# Side-chain changes in a minibinder against a PDEase domain

The binder covered a helical surface of the target, a PDEase domain-containing protein from Bilateria. This surface joined two stretches of the target chain. One, near the N-terminus, presented a lysine, small alanines and glutamates. The other, toward the C-terminus, presented aspartates, tyrosines and further lysines.

Target sequence: MRTQFRTLRQAIIDMVLATEMTRHFEHVNKFANSINKPMAAIEESSSNSEGSDSEGQASIRNSPENRLLIKRMMIKCADVANPCRPLELCIEWAGRISEEYFAQTDEEKRQGLPVVMPVFDRNTCSIPKSQISFIDYFITDMFDAWDAFASLPGLMEHLSENYKYWKGLDDMKCKSLRPPPPP

Starting sequence of the 72-residue minibinder: SEEDERELRKLELEPFPGYREARKMSEEEVEKKIRKYERLARNAKDPKHRGLAKQYAKAYRKYKNSPAYQNR

A model of the two together, with the target as the first chain:
Amino acid sequence: MRTQFRTLRQAIIDMVLATEMTRHFEHVNKFANSINKPMAAIEESSSNSEGSDSEGQASIRNSPENRLLIKRMMIKCADVANPCRPLELCIEWAGRISEEYFAQTDEEKRQGLPVVMPVFDRNTCSIPKSQISFIDYFITDMFDAWDAFASLPGLMEHLSENYKYWKGLDDMKCKSLRPPPPP
Amino acid sequence: SEEDERELRKLELEPFPGYREARKMSEEEVEKKIRKYERLARNAKDPKHRGLAKQYAKAYRKYKNSPAYQNR
């Protein structure tokens, strides 16, 4: 009874998390296909003529539906831009978010509640692996789509540098925010 | 060629490529995609097809060269 109830509750929690990821990818795909793809189809014609924005490009940018997609993408990118910030800020935010989730998991265990995010256990979690997964599965496609539209290379450069940092820690099997000090 | 035109018409229907798809491919597979789209861009008669093919090739090249792909 108790094991079956816990299994059912966990299945419901897993479905909610999958729904959030699905909605995220649907938005990114819609932005890319409704804006970036039509812009790419027109861009060659504009280059052949002159340097000014074409009527077709303006029509894509200014449609009410596309203006809404652009606003939503800007907001989404701003909300989760920490992996694209300079390294020290990226590390600071990773620490704050991880501690918040560790504290949530600690409290759920203390109260006998189901653990919502089992990976965020203070004693077992690899923060570098979590950051790598977040970048690989959530951040990269979204910011690549935004960069293709907005041409913001500073963000993608920071993202690349920060990814290398986390990968370096993971390669040395470090689970913390920073490498151990040298002997 | 007629095969190239068929492939270009497929591009009109294909979703714009993303990193999630590219990360599942070997370097050889990604390089084949890049070469294919670069060839289609060179041979496309329709500027819209040329623009799409150029951007598809550019996207795959960006993903192949990214640290995330190289260190996966």

All structures and binding outcomes here were computational predictions, and none was measured by experiment. In each round, a script made one change to the incumbent, the best design up to that point, and the variant was ranked against it.

In the computed starting model, the binder's first helix and the following loop lay against target N33 and K37, while helix 2 met target D136 and D141. Helix 4 ran from target E44 to D144, and helix 5 reached target Y163 and its neighbors.

## Helix 5 beside target Y163

In round 1, N71L in binder helix 5 was favored by the calculation. The asparagine had rested against target K167 and formed a backbone hydrogen bond with it. Leucine kept both interactions and also reached target Y163, suggesting that a nonpolar side chain suited the aromatic ring and the lysine's hydrocarbon stem. Elsewhere, binder L52 gained contact with target A40, while binder Y19 and R23 lost their packing against target D136 and Y137, respectively. N71L was carried forward.

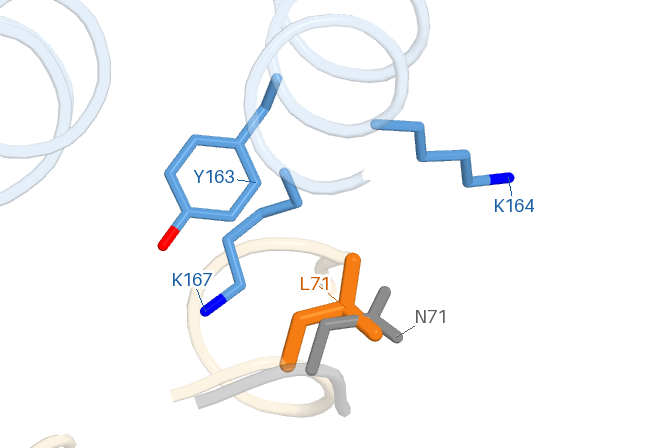
N71L beside target Y163, K164 and K167, with the old side chain in gray, the new one in orange and target residues in blue. These views use one predicted model apiece and draw its polar contacts as dashes; some don't hold up in repeat predictions, and the text doesn't count them.

## The loop and helix 4 along target N29 to E44

Round 2 introduced E14M in the binder loop, and the variant ranked far lower. The glutamate had hydrogen-bonded to target K37 through the backbone. With methionine, the binder could not be placed reliably on the target. A backbone bond alone did not explain such sensitivity, although a negative charge near the lysine may have helped position the loop.

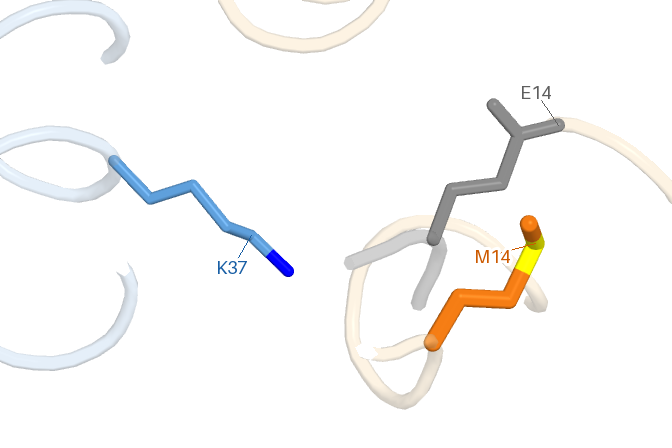
E14M shown with target K37.

K54L, in binder helix 4, ranked lower in round 3. The lysine had lain along target E44 and formed a salt bridge with it, whereas leucine only grazed that residue. Binder P47 picked up contact with target S45, and binder L52 lost target A40. The likely cost was leaving an acidic side chain with less positive charge to pair with.

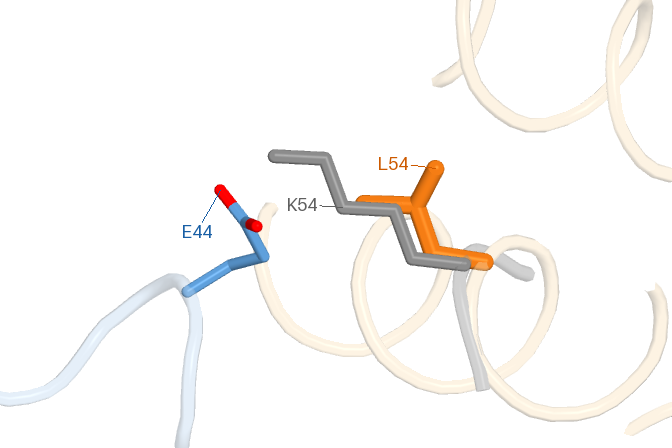
K54L shown with target E44.

In round 4, G51W, also in helix 4, was strongly disfavored by the calculation. Glycine had made only marginal contact with target A40 and E44, and the tryptophan variant yielded no dependable model of the complex. The helices probably approached too closely here to admit an indole ring, so sparse contact need not have meant spare room.

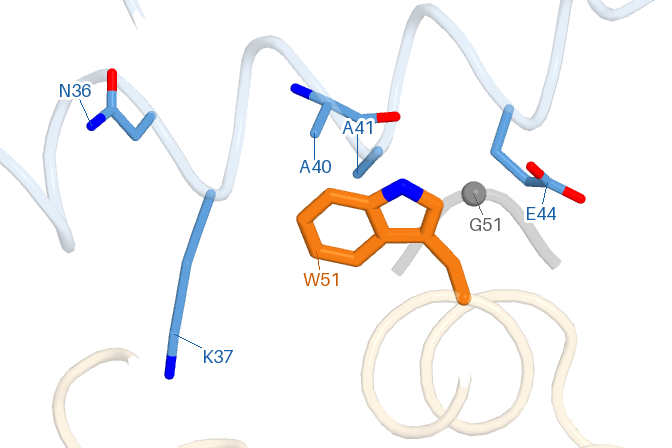
G51W shown with target N36, K37, A40, A41 and E44.

Round 5 returned to the loop with E14G, which ranked lower. Glycine preserved the backbone hydrogen bond to target K37, but binder E12 lost its own bond to that lysine, and binder L52 lost contact with target A40 and A41. Gains elsewhere, including hydrogen bonds from binder R23 to target Y137 and binder Y63 to target D144, did not compensate. Since methionine and glycine both removed a negative charge, the glutamate plausibly contributed through electrostatics or by supporting the loop's shape.

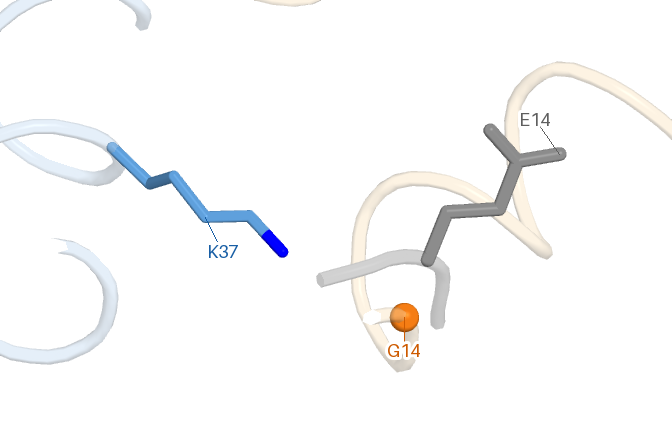
E14G shown with target K37.

G18T, farther along the loop, ranked far higher in round 6. Glycine had sat at the fringe of target D141, and threonine merely brushed D141 and N29. Binder Y63 gained a hydrogen bond to target D144, while binder F16 lost contact with target A32 and binder K62 lost its salt bridge to target D147. These contacts did not account for so large a gain. One possibility was that the β-branched threonine restricted a flexible backbone just ahead of helix 2. G18T joined N71L in the incumbent.

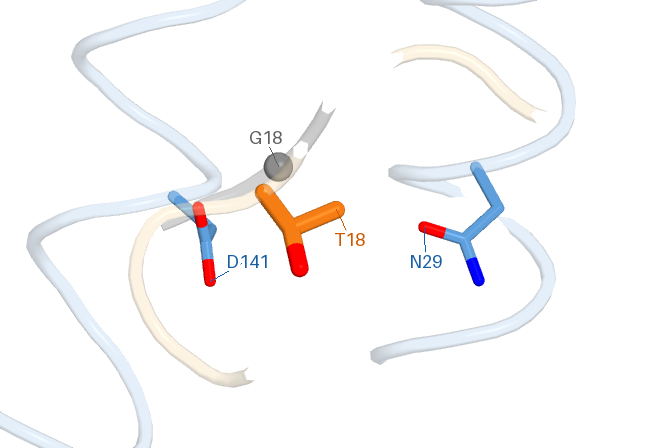
G18T shown with target N29 and D141.

## Helices 2 and 5 across target I135 to K164

In round 7, P67E in binder helix 5 was disfavored. Proline had fitted against target S160 and K164. Glutamate retained only S160 and formed no salt bridge with the lysine, despite their opposite charges. A new contact between binder R20 and target Y137 did not offset the change, which may have given up both a compact fit and proline's backbone rigidity.

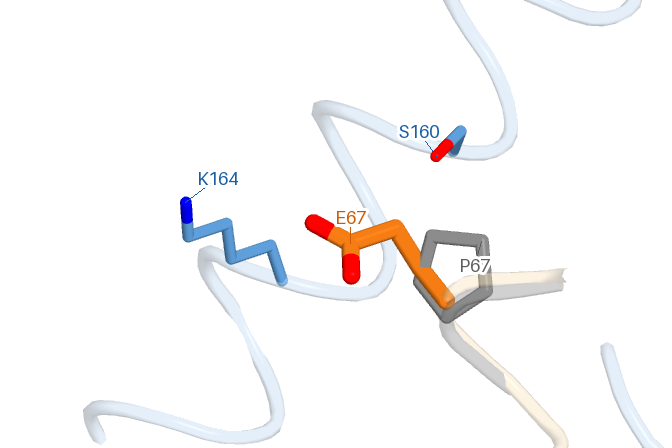
P67E shown with target S160 and K164.

Round 8 placed R23N in binder helix 2, and it ranked far below the incumbent. Arginine had leaned on target D136 and formed a salt bridge with it, but the shorter, neutral asparagine found no lasting partner on the target. Binder F16 also lost its packing against target K37, although binder Y56 gained some there, and binder Q55 lost its hydrogen bond to target E43. The position appeared to need arginine's reach and positive charge.

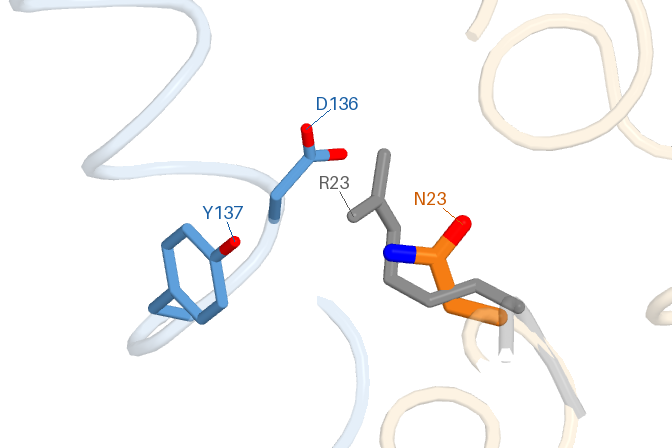
R23N shown with target D136 and Y137.

A68Q, in helix 5, was favored by the calculation in round 9. Alanine had contacted only target Y163. Glutamine kept that contact, extended to target I135 and hydrogen-bonded to target T140, with no shifts elsewhere. Its methylene groups and terminal amide seemed well matched to a site that combined nonpolar surface with a hydroxyl group. The incumbent now carried G18T, A68Q and N71L.

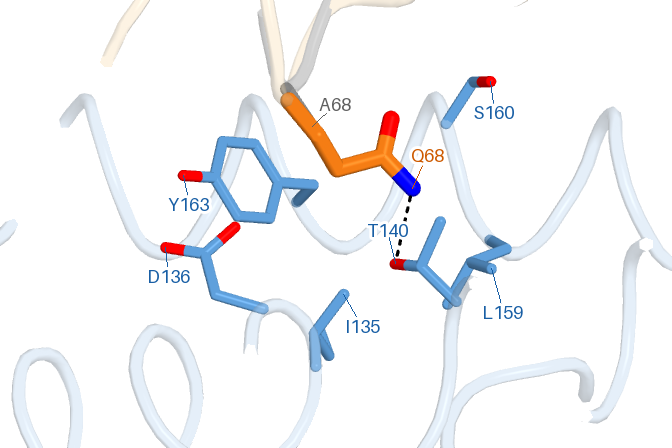
A68Q shown with target I135, D136, T140, L159, S160 and Y163.

In round 10, P67R at the adjacent binder position ranked lower. Arginine maintained proline's contacts with target S160 and K164 and added a hydrogen bond to S160, but it brought a positive charge close to K164. Binder R23 and Y56 gained packing, while binder Y19 lost a hydrogen bond to target D136 and binder L52 lost target A40. Repulsion may have contributed. However, side chains of either charge had ranked below proline, so loss of its compact, rigid ring was the simpler shared explanation.

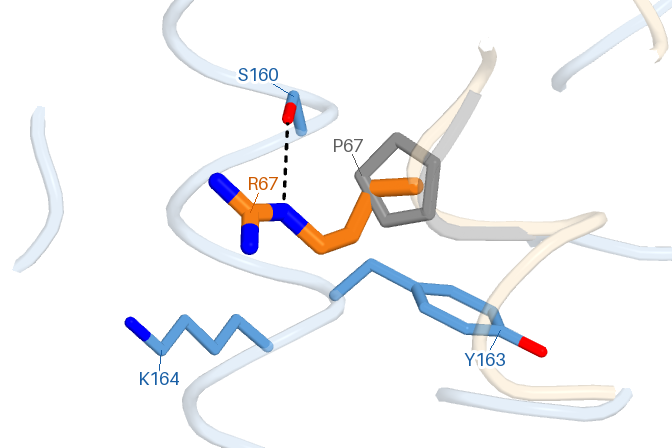
P67R shown with target S160, Y163 and K164.

## The binder surface around target N33 and K37

Round 11 tested F16Q in the binder loop, and the ranking was essentially unchanged. Phenylalanine had lain against target K37 and made a backbone hydrogen bond to target N33. Glutamine did both and added packing with target A32 and N33. Binder Q55 gained a hydrogen bond to the backbone of target N36, but binder Y56 lost its bond to target K37 and binder L52 lost target A40. Gains and losses apparently balanced, and the incumbent kept F16.

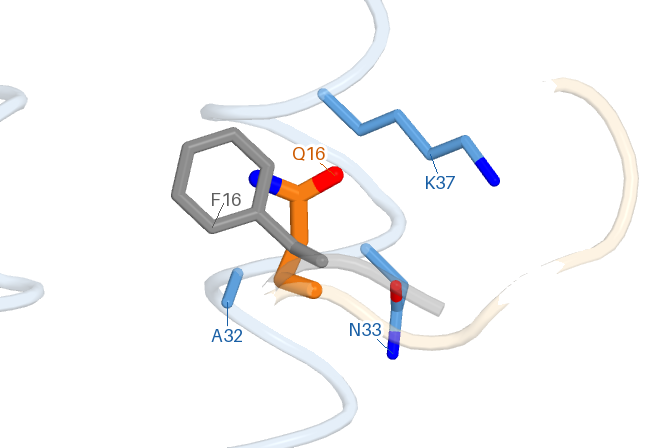
F16Q shown with target A32, N33 and K37.

L13T, at the end of binder helix 1, ranked about level with the incumbent in round 12. Leucine and threonine each only skimmed target K37, and no other contact moved. The side chain seemed to contribute little to the interface, and the change was not retained.

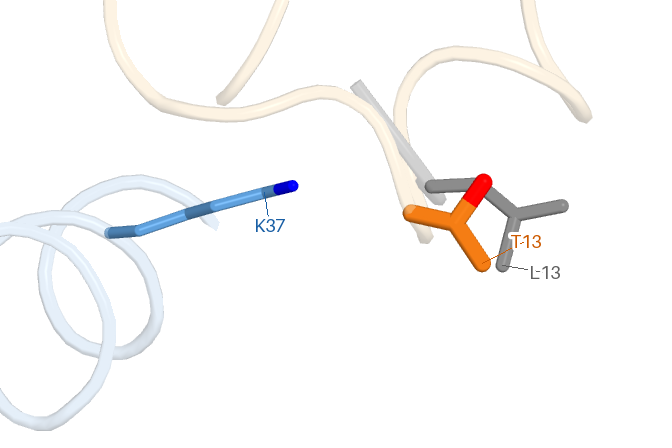
L13T shown with target K37.

In round 13, Y56W in binder helix 4 was neither favored nor disfavored. Tyrosine's hydrogen bond to target K37 gave way to packing of the larger ring against the same lysine, and binder F16 gained contact with target N36. Ring contact may have substituted for the polar bond. Y56 stayed in place.

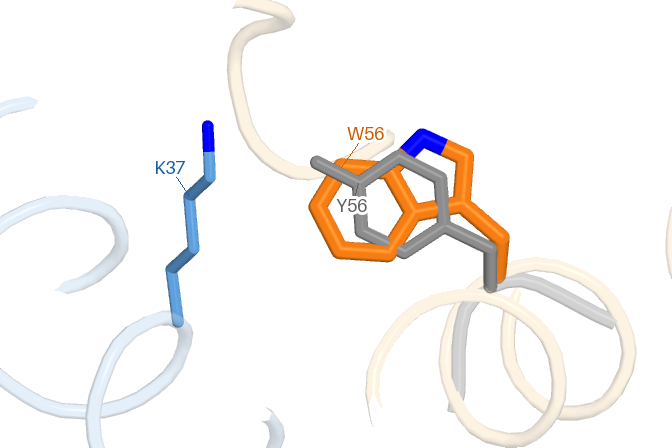
Y56W shown with target K37.

P15A, in the binder loop, was heavily disfavored in round 14. Proline had made only glancing contact with target N33, yet the alanine variant had no trustworthy predicted placement. Direct contacts did not explain this. Proline may instead have held the loop in a shape that let its neighbors form backbone hydrogen bonds with target K37 and N33.

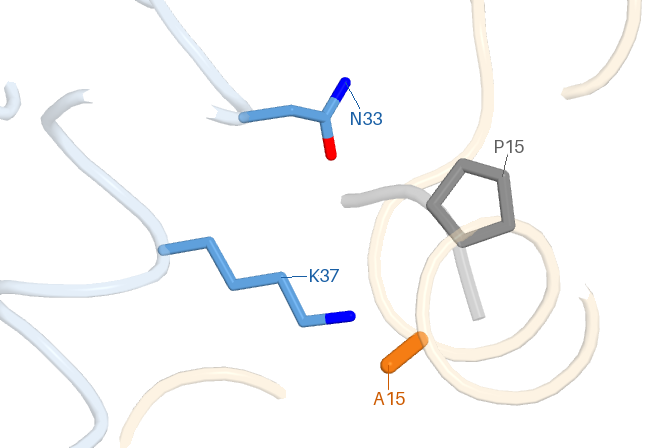
P15A overlaid on the earlier design's pose, shown with target N33 and K37.

Round 15 made the change Y56F in helix 4, with no appreciable effect on rank. Removing the hydroxyl removed the hydrogen bond to target K37, and the remaining ring settled against that residue. Together with Y56W, this suggested that the bond was dispensable when an aromatic ring remained. The change was not carried forward.

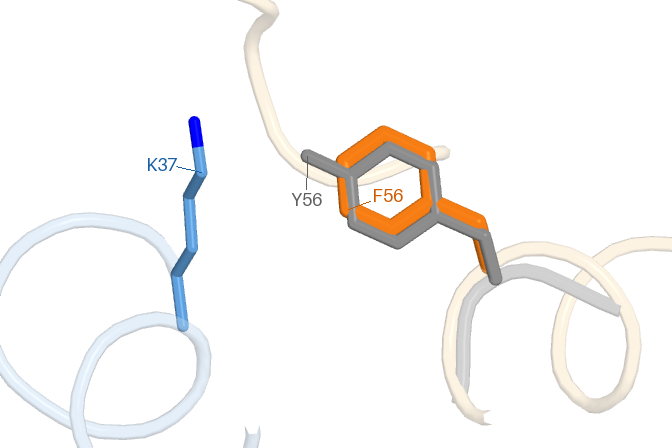
Y56F shown with target K37.

## The whole interface

The best design overall was the round 9 variant, combining G18T, A68Q and N71L. It ranked far higher than the start, and its interface was predicted with confidence.

Final sequence: SEEDERELRKLELEPFPTYREARKMSEEEVEKKIRKYERLARNAKDPKHRGLAKQYAKAYRKYKNSPQYQLR

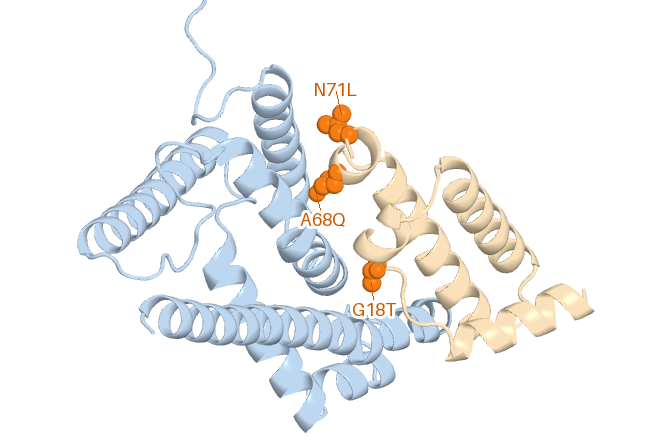
The whole final complex, with the target in pale blue, the binder in pale orange and side chains that differ from the start as orange spheres.

For this target, the predictions favored long, positively charged binder side chains opposite the acidic residues, most clearly R23 at target D136 and K54 at target E44. Binder R50 and K62 made similar, untested salt bridges to target E44 and D144. In helix 5, the preferred residues were proline at 67, glutamine at 68 reaching target I135 and T140, and nonpolar leucine at 71 against target Y163, K164 and K167.

Backbone hydrogen bonds carried much of the remaining modelled interface, linking binder L11, E12 and E14 to target K37, binder F16 to target N33, and binder Y19 and R20 to target D141. Within that stretch, the predictions favored glutamate at 14, proline at 15 and threonine at 18, possibly because they supported the loop's shape. They tolerated threonine at 13, glutamine at 16 and any of the aromatic residues tried at 56. They disfavored a bulky ring in place of binder G51, neutral replacements for binder E14, R23 or K54, and the loss of binder P15 or P67.